# Side-chain substitutions in a minibinder against a HAD family hydrolase

HAD family hydrolase target: MRIAIDIDSTLHHYWDRLSAAALRRFGIELPYEEQFDWGITRLRPEQLTCCIDETHCNEAILAGRPYPGAVEAVNRWAADGHFIHITSHRHERAHPATEQWLQQIGLRFDELYCSFDKVARCREIGIELLIDDSPYNLQAALDHGIRVATIAHPWNQDVCDTEDVVSAADWAELERLLQPLLSGSDRRVA

Starting minibinder: MTLEELRERLREYEEFYERLTKRFNDAVENGEDLTDEDIDRFFLHAYYVGQNIKALRFYLKKHQ

The predicted pose of the binder on its target:
């Protein structure tokens, strides 16, 4: 299959970095368990842009730690012949650092796309499965007939309750739940 | 946060977005020597501020 995989809150736990920046800079708590929507409503726009600058600099990108099991699962899919498109809501300047990070963690991929219009790119290149945390991206993909899966977060619970969405608490469960879909399209060269 | 506090936050985000885009558009129009970093930072900020505007509008419409 042709699989698109998001980075932030999908391959690594981005929230801890954002919340640490908000607390350190402004004394504002962003408790993960209380984030029931995508928007960061406790931050004023000036505070948000400060935190976004900190968490999207090259040093922050390279310091990211993948979720347990994520790299191994994606690498098994790549070894099985699936096309791996890595996508990110990062500006184009972040492409070199993001590519370096993917190499650092040993993740195999066919394409990296750093842009703010990922669903349009997914349609353009024939993506069949999108793995993303954003309720808006997941719904947009579903509206275009793209299959979707997600790691469950407080902000995406409504989407996780949708029958058409494969949702998991972690990458071990996500890989297990996707196995029937990905094994059916898997083509072995003997 | 109350619904009224969220409405005020939405106005703050909308006003910030307008200032952000106006400043960038004026810099381009005036021929200012914007670096690639300046341009990328603008688009990064515009994206995340814009996403919060969308989320706030959606939430407030749902919970009027």
């Amino acid at each position: 299959m042709r699989i698109a995989i998001d980075i932030d809150s999908t391959l690594h736990h981005y929230w801890d970095r954002l919340s640490a920046a908000a607390l350190r800079r402004f004394g504002i708590e962003l408790p993960y368990e209380e984030q029931f929507d995508w928007g960061i409503t406790r931050l004023r726009p000036e505070q948000l842009t400060c935190c976004i600058d900190e968490t999207h600099c090259n040093e922050a990108i390279l310091a990211g730690r993948p979720y347990p099991g994520a790299v191994e699962a994606v690498n098994r899919w790549a070894a099985d012949g699936h096309f791996i498109h890595i996508t990110s809501h990062r500006h184009e300047r972040a492409h070199p650092a993001t590519e370096q990070w993917l190499q650092q963690i040993g993740l195999r991929f066919d394409e990296l796309y750093c842009s703010f219009d990922k669903v349009a790119r997914c349609r353009e290149i024939g993506i069949e499965l999108l793995i993303d945390d954003s309720p808006y991206n997941l719904q947009a993909a579903l509206d275009h007939g793209i299959r979707v899966a997600t790691i469950a977060h407080p902000w995406n619970q409504d989407v996780c309750d949708t029958e058409d969405v494969v949702s998991a608490a972690d990458w071990a469960e996500l890989e297990r739940l996707l196995q029937p879909l990905l094994s059916g399209s898997d083509r072995r060269v003997a | 946060m109350t619904l009224e506090e969220l409405r005020e936050r939405l106005r703050e985000y909308e006003e910030f977005y307008e200032r952000l885009t106006k400043r960038f558009n004026d810099a381009v129009e005036n021929g200012e020597d914007l670096t690639d970093e300046d341009i990328d930072r603008f688009f990064l900020h515009a994206y995340y501020v814009g996403q919060n505007i969308k989320a706030l509008r959606f939430y407030l419409k749902k919970h009027q």

All structures and binding effects described here were predicted by computation rather than measured in the laboratory.

## 1. Leu44Val

Leu44, in the binder's second helix, rested against target Ile52 and His56. The Leu44Val variant's predicted affinity was maintained. The shorter valine kept His56 and traded Ile52 for target Arg90, while binder Asp40 lost its salt bridge to target Arg93. New packing against target His89 and His91 may have compensated. The starting design remained the parent.

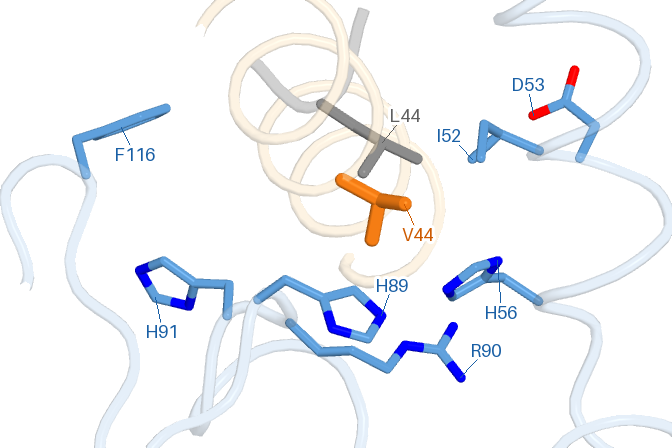
Leu44Val, with the old side chain gray, the new one orange, and target residues including Ile52, His56 and Arg90 blue. Dashes in these pictures mark polar contacts in a single prediction; the description keeps to bonds found in a majority of the models.

## 2. Met1Gln and Tyr48Phe

The binder's N-terminal Met1 touched target Arg42, while Tyr48 in helix 2 contacted target Ile52 and hydrogen-bonded to His56. Carrying Met1Gln and Tyr48Phe, the binder formed a stronger predicted interaction than the parent did.

Gln1 added hydrogen bonds to target Thr41, and Phe48 preserved the ring's packing without the hydroxyl. Either change could have supplied the gain, and both were carried forward.

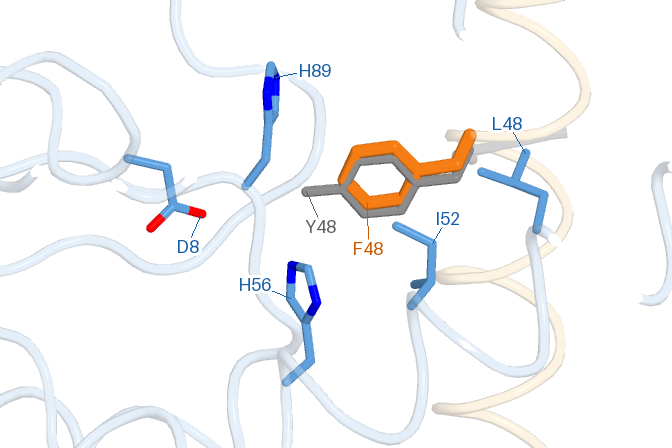
Tyr48Phe with target Leu48, Ile52, His56 and His89.

## 3. Phe43Glu

Binder Phe43, in helix 2, lay against target Phe116. Incorporating Phe43Glu was predicted to boost affinity. Glutamate only grazed Phe116, so the contacts did not explain the improvement, although a polar residue may suit the edge of an interface. This variant became the parent.

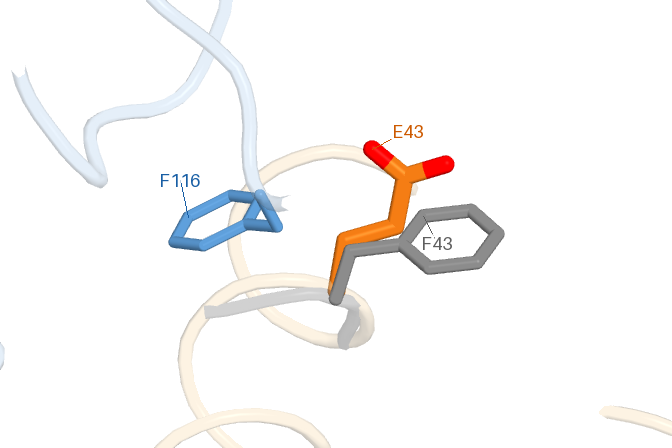
Phe43Glu beside target Phe116.

## 4. Leu44Met

In the new parent, Leu44 touched target Ile52, His56 and Phe116. The Leu44Met variant's computed affinity was essentially unchanged. Flexible methionine kept these partners and also reached target Asp53, suggesting that the site accepted different nonpolar shapes. Leucine was retained.

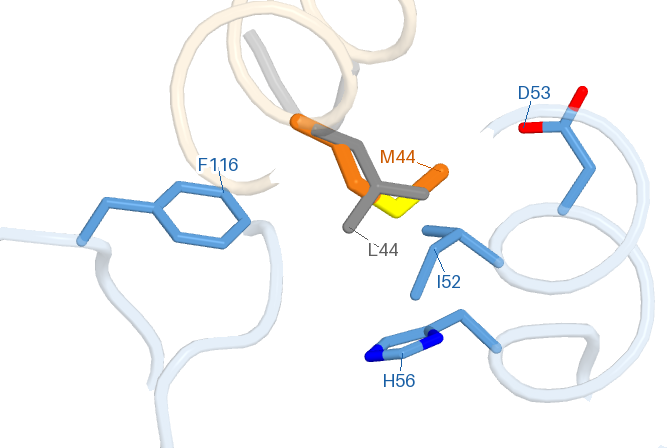
Leu44Met among target Ile52, Asp53, His56 and Phe116.

## 5. Ala55Gly

Binder Ala55, in helix 2, made only glancing contact with target Trp38, Gly39 and Tyr136. With Ala55Gly, the modelled interaction roughly matched that of the parent. Glycine was similarly peripheral, so the methyl group probably contributed little. The substitution was not kept.

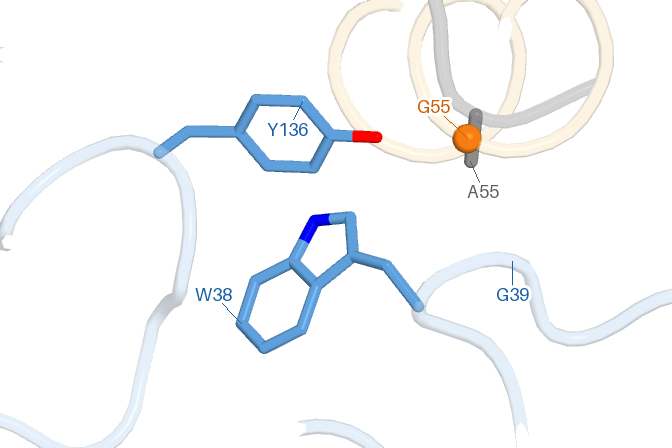
Ala55Gly near target Trp38, Gly39 and Tyr136.

## 6. Arg9Gln and Asp36Thr

Arg9, in the binder's first helix, hydrogen-bonded to the backbone of target loop residues Thr41, Arg42 and Leu43. Binder Asp36, in helix 2, merely brushed target Arg93. Introducing Arg9Gln and Asp36Thr was not predicted to alter affinity appreciably.

Gln9 kept only the bond to Thr41, Thr36 stayed marginal, and binder Gln1 released Thr41. New packing of helix 2 against target Gly39 and Ile40 may have offset these losses. The parent stood.

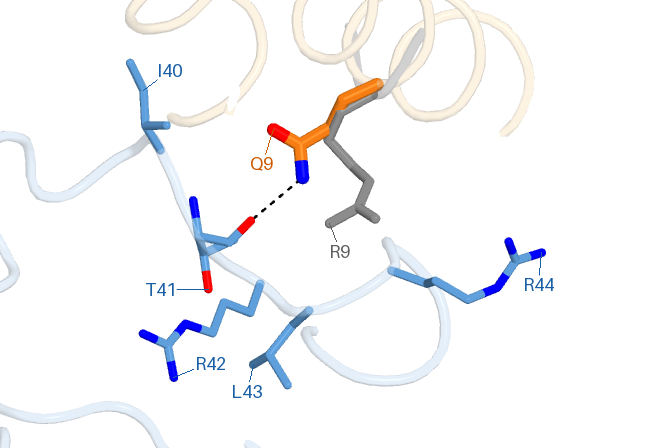
Arg9Gln alongside target residues Ile40 through Arg44.

## 7. Arg19Glu and Leu44Ile

Binder Arg19, in helix 1, formed a salt bridge with target Glu46, and binder Leu44 met target Ile52, His56 and Phe116. The Arg19Glu/Leu44Ile variant's expected affinity held steady. Isoleucine preserved the packing, whereas Glu19 made no lasting target contact. The salt bridge thus appeared dispensable, although Arg19Glu was not tested alone. Neither substitution was adopted.

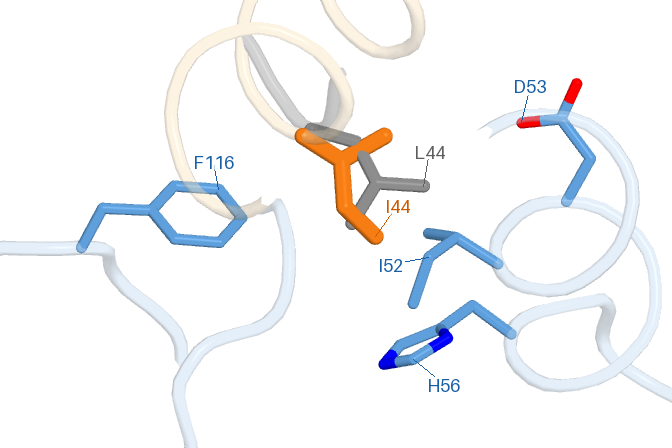
Leu44Ile with target Ile52, Asp53, His56 and Phe116.

## 8. Leu56Ile

Binder Leu56, in helix 2, leaned on target Thr41. Carrying Leu56Ile, the binder was predicted to interact about as strongly as the parent. Isoleucine touched the same threonine, presumably offering an equivalent nonpolar surface. The parent was unchanged.

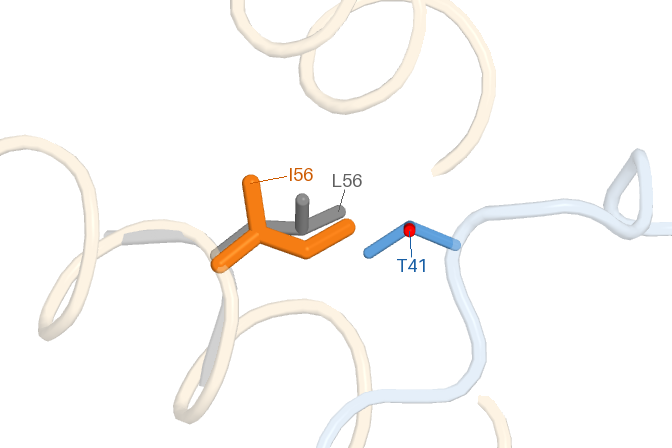
Leu56Ile next to target Thr41.

## 9. His45Asn and Val49Tyr

In binder helix 2, His45 contacted target Thr49 and hydrogen-bonded to Asp53, while Val49 scarcely reached target Leu48 and Thr49. Incorporating His45Asn and Val49Tyr was predicted to reduce affinity sharply.

Both new residues hydrogen-bonded to target Thr49, and the tyrosine also reached Pro45 and Leu48. However, position 45 lost Asp53, binder Phe16 lost Thr49, and binder Arg19 lost its salt bridge. The missing Asp53 bond or crowding by tyrosine could have been responsible. The pair was discarded.

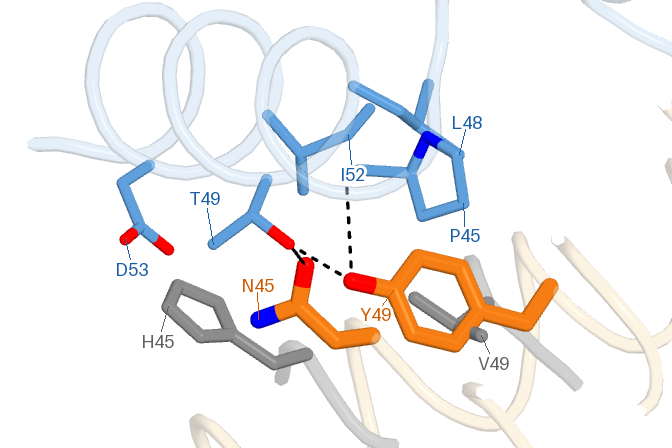
His45Asn and Val49Tyr with target Pro45, Leu48, Thr49 and Asp53.

## 10. Tyr13Glu

Binder Tyr13, in helix 1, lay against target Leu43, Arg44, Pro45 and Leu48 and hydrogen-bonded to the Leu43 backbone. The Tyr13Glu variant's predicted affinity decreased. Glutamate retained only Pro45, and binder Glu12 now sat near the like-charged target Glu46. A carboxylate was probably a poor replacement for a broad ring on this largely nonpolar patch. Tyr13 stayed.

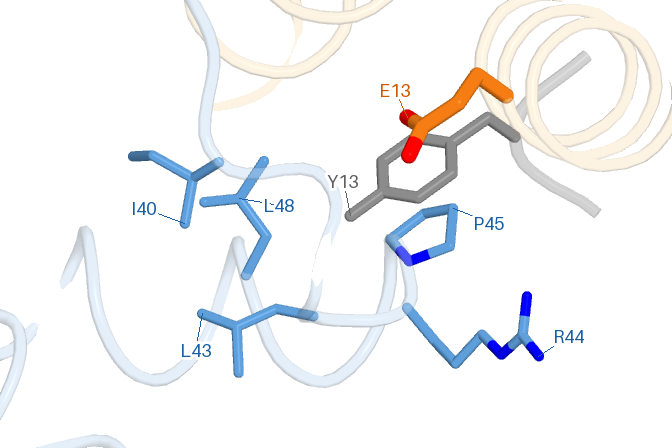
Tyr13Glu with target Leu43, Arg44, Pro45 and Leu48.

## 11. Asp40Lys

Binder Asp40, in helix 2, touched target His91 and formed a salt bridge with Arg93. With Asp40Lys, the computed interaction was far weaker than the parent's, and the variant was dropped.

Lysine kept only His91. Because the Leu44Val variant had lost the same bridge without evident cost, placing a positive charge near Arg93 likely mattered more than breaking the bridge.

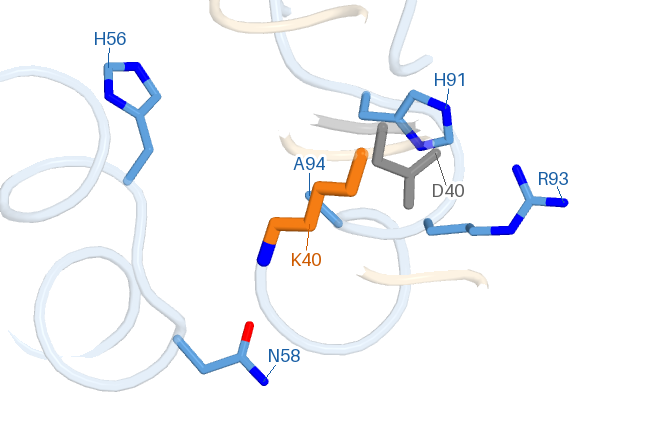
Asp40Lys with target His56, His91 and Arg93.

## 12. Phe16Ile and Glu43Leu

Binder Phe16, in helix 1, covered target Pro45, Glu46 and Thr49, whereas binder Glu43 hardly met target Phe116. Introducing Phe16Ile and Glu43Leu was expected to lower affinity.

Ile16 reached only Pro45, while Leu43 settled against target His91 and Phe116. Reduced coverage at position 16, the return of a hydrophobic residue at 43, or both may have caused the decline. Neither was kept.

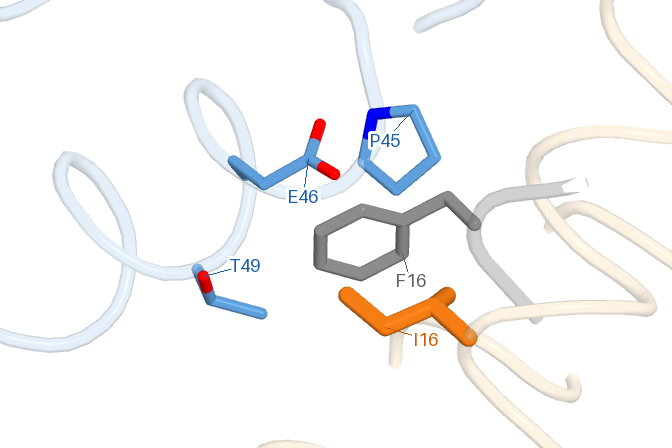
Phe16Ile beside target Pro45, Glu46 and Thr49.

## 13. Asp40Asn and Glu43Tyr

The parent's Asp40 paired with target Arg93 and touched His91, and its Glu43 skimmed target Phe116. The Asp40Asn/Glu43Tyr variant's modelled affinity fell. Asn40 hydrogen-bonded to His91 and Tyr43 rested against it, but the salt bridge was gone. Removing negative charge near Arg93 was a plausible cause, though the two effects could not be separated. The parent was retained.

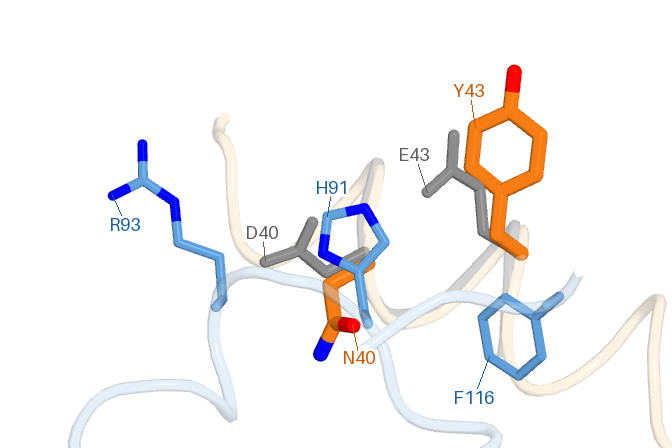
Asp40Asn and Glu43Tyr with target His91, Arg93 and Phe116.

## 14. Tyr59Arg

Binder Tyr59, late in helix 2, contacted target Asp37. Carrying Tyr59Arg, the binder formed a predicted interaction comparable to the parent's. Arginine gained a salt bridge to Asp37 and a hydrogen bond to target Thr41, but binder Gln1 lost its hold on Thr41, perhaps cancelling the benefit. Tyrosine was kept.

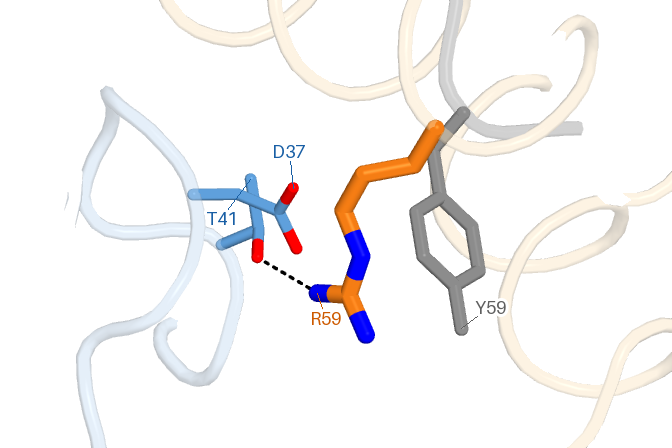
Tyr59Arg with target Asp37 and Thr41.

## 15. Phe16Tyr

The ring of binder Phe16 spanned target Pro45, Glu46 and Thr49. Incorporating Phe16Tyr left computed affinity about the same. Tyrosine preserved this packing and added a hydrogen bond to Thr49, which may only have repaid the cost of removing water from the hydroxyl. The substitution was not carried forward.

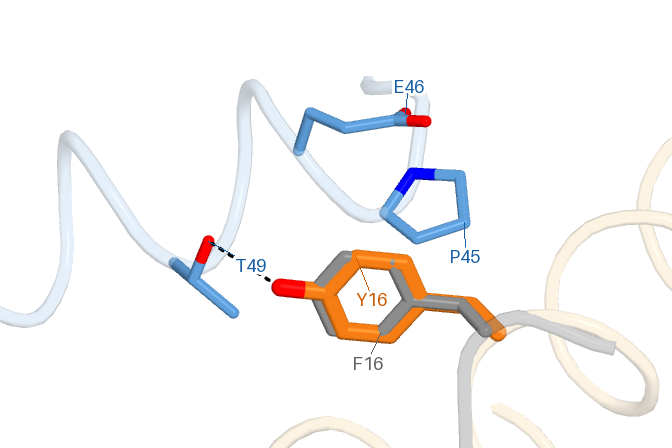
Phe16Tyr with target Pro45, Glu46 and Thr49.

## The final design and the target's preferences

The best design overall was variant 3, which combined Met1Gln, Phe43Glu and Tyr48Phe. It was predicted to bind more strongly than the starting design, through a confidently modelled interface.

Final minibinder: QTLEELRERLREYEEFYERLTKRFNDAVENGEDLTDEDIDRFELHAYFVGQNIKALRFYLKKHQ

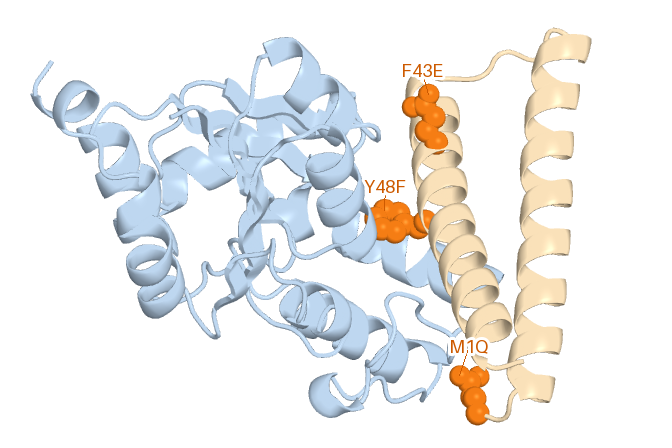
The final complex, with the target pale blue, the binder pale orange, and side chains that differ from the start as orange spheres.

In binder helix 1, the predictions favored aromatic residues over the region around target Pro45: tyrosine at 13, and phenylalanine or tyrosine at 16. In helix 2, they favored aspartate at 40 opposite target Arg93, with glutamate nearby at 43. The patch around target Ile52 and His56 accommodated binder Phe48 and any of leucine, isoleucine, methionine or valine at 44. Histidine at 45, bonded to target Asp53, and a compact residue at 49 were favored as a pair, as were Gln1 and Phe48.

Binder Gln1, Arg9 and Asn52 hydrogen-bonded to the target loop from Ile40 to Leu43, although some of these bonds appeared replaceable. Binder positions 9, 19, 36, 55, 56 and 59 tolerated the substitutions tried.

The predictions most strongly disfavored lysine at 40 and the combination of Asn45 with a bulky Tyr49. They also disfavored glutamate at 13 and the paired changes that removed the ring at 16 or the charge at 40 along with Glu43. Extra hydrogen bonds or salt bridges were no guarantee of higher predicted affinity.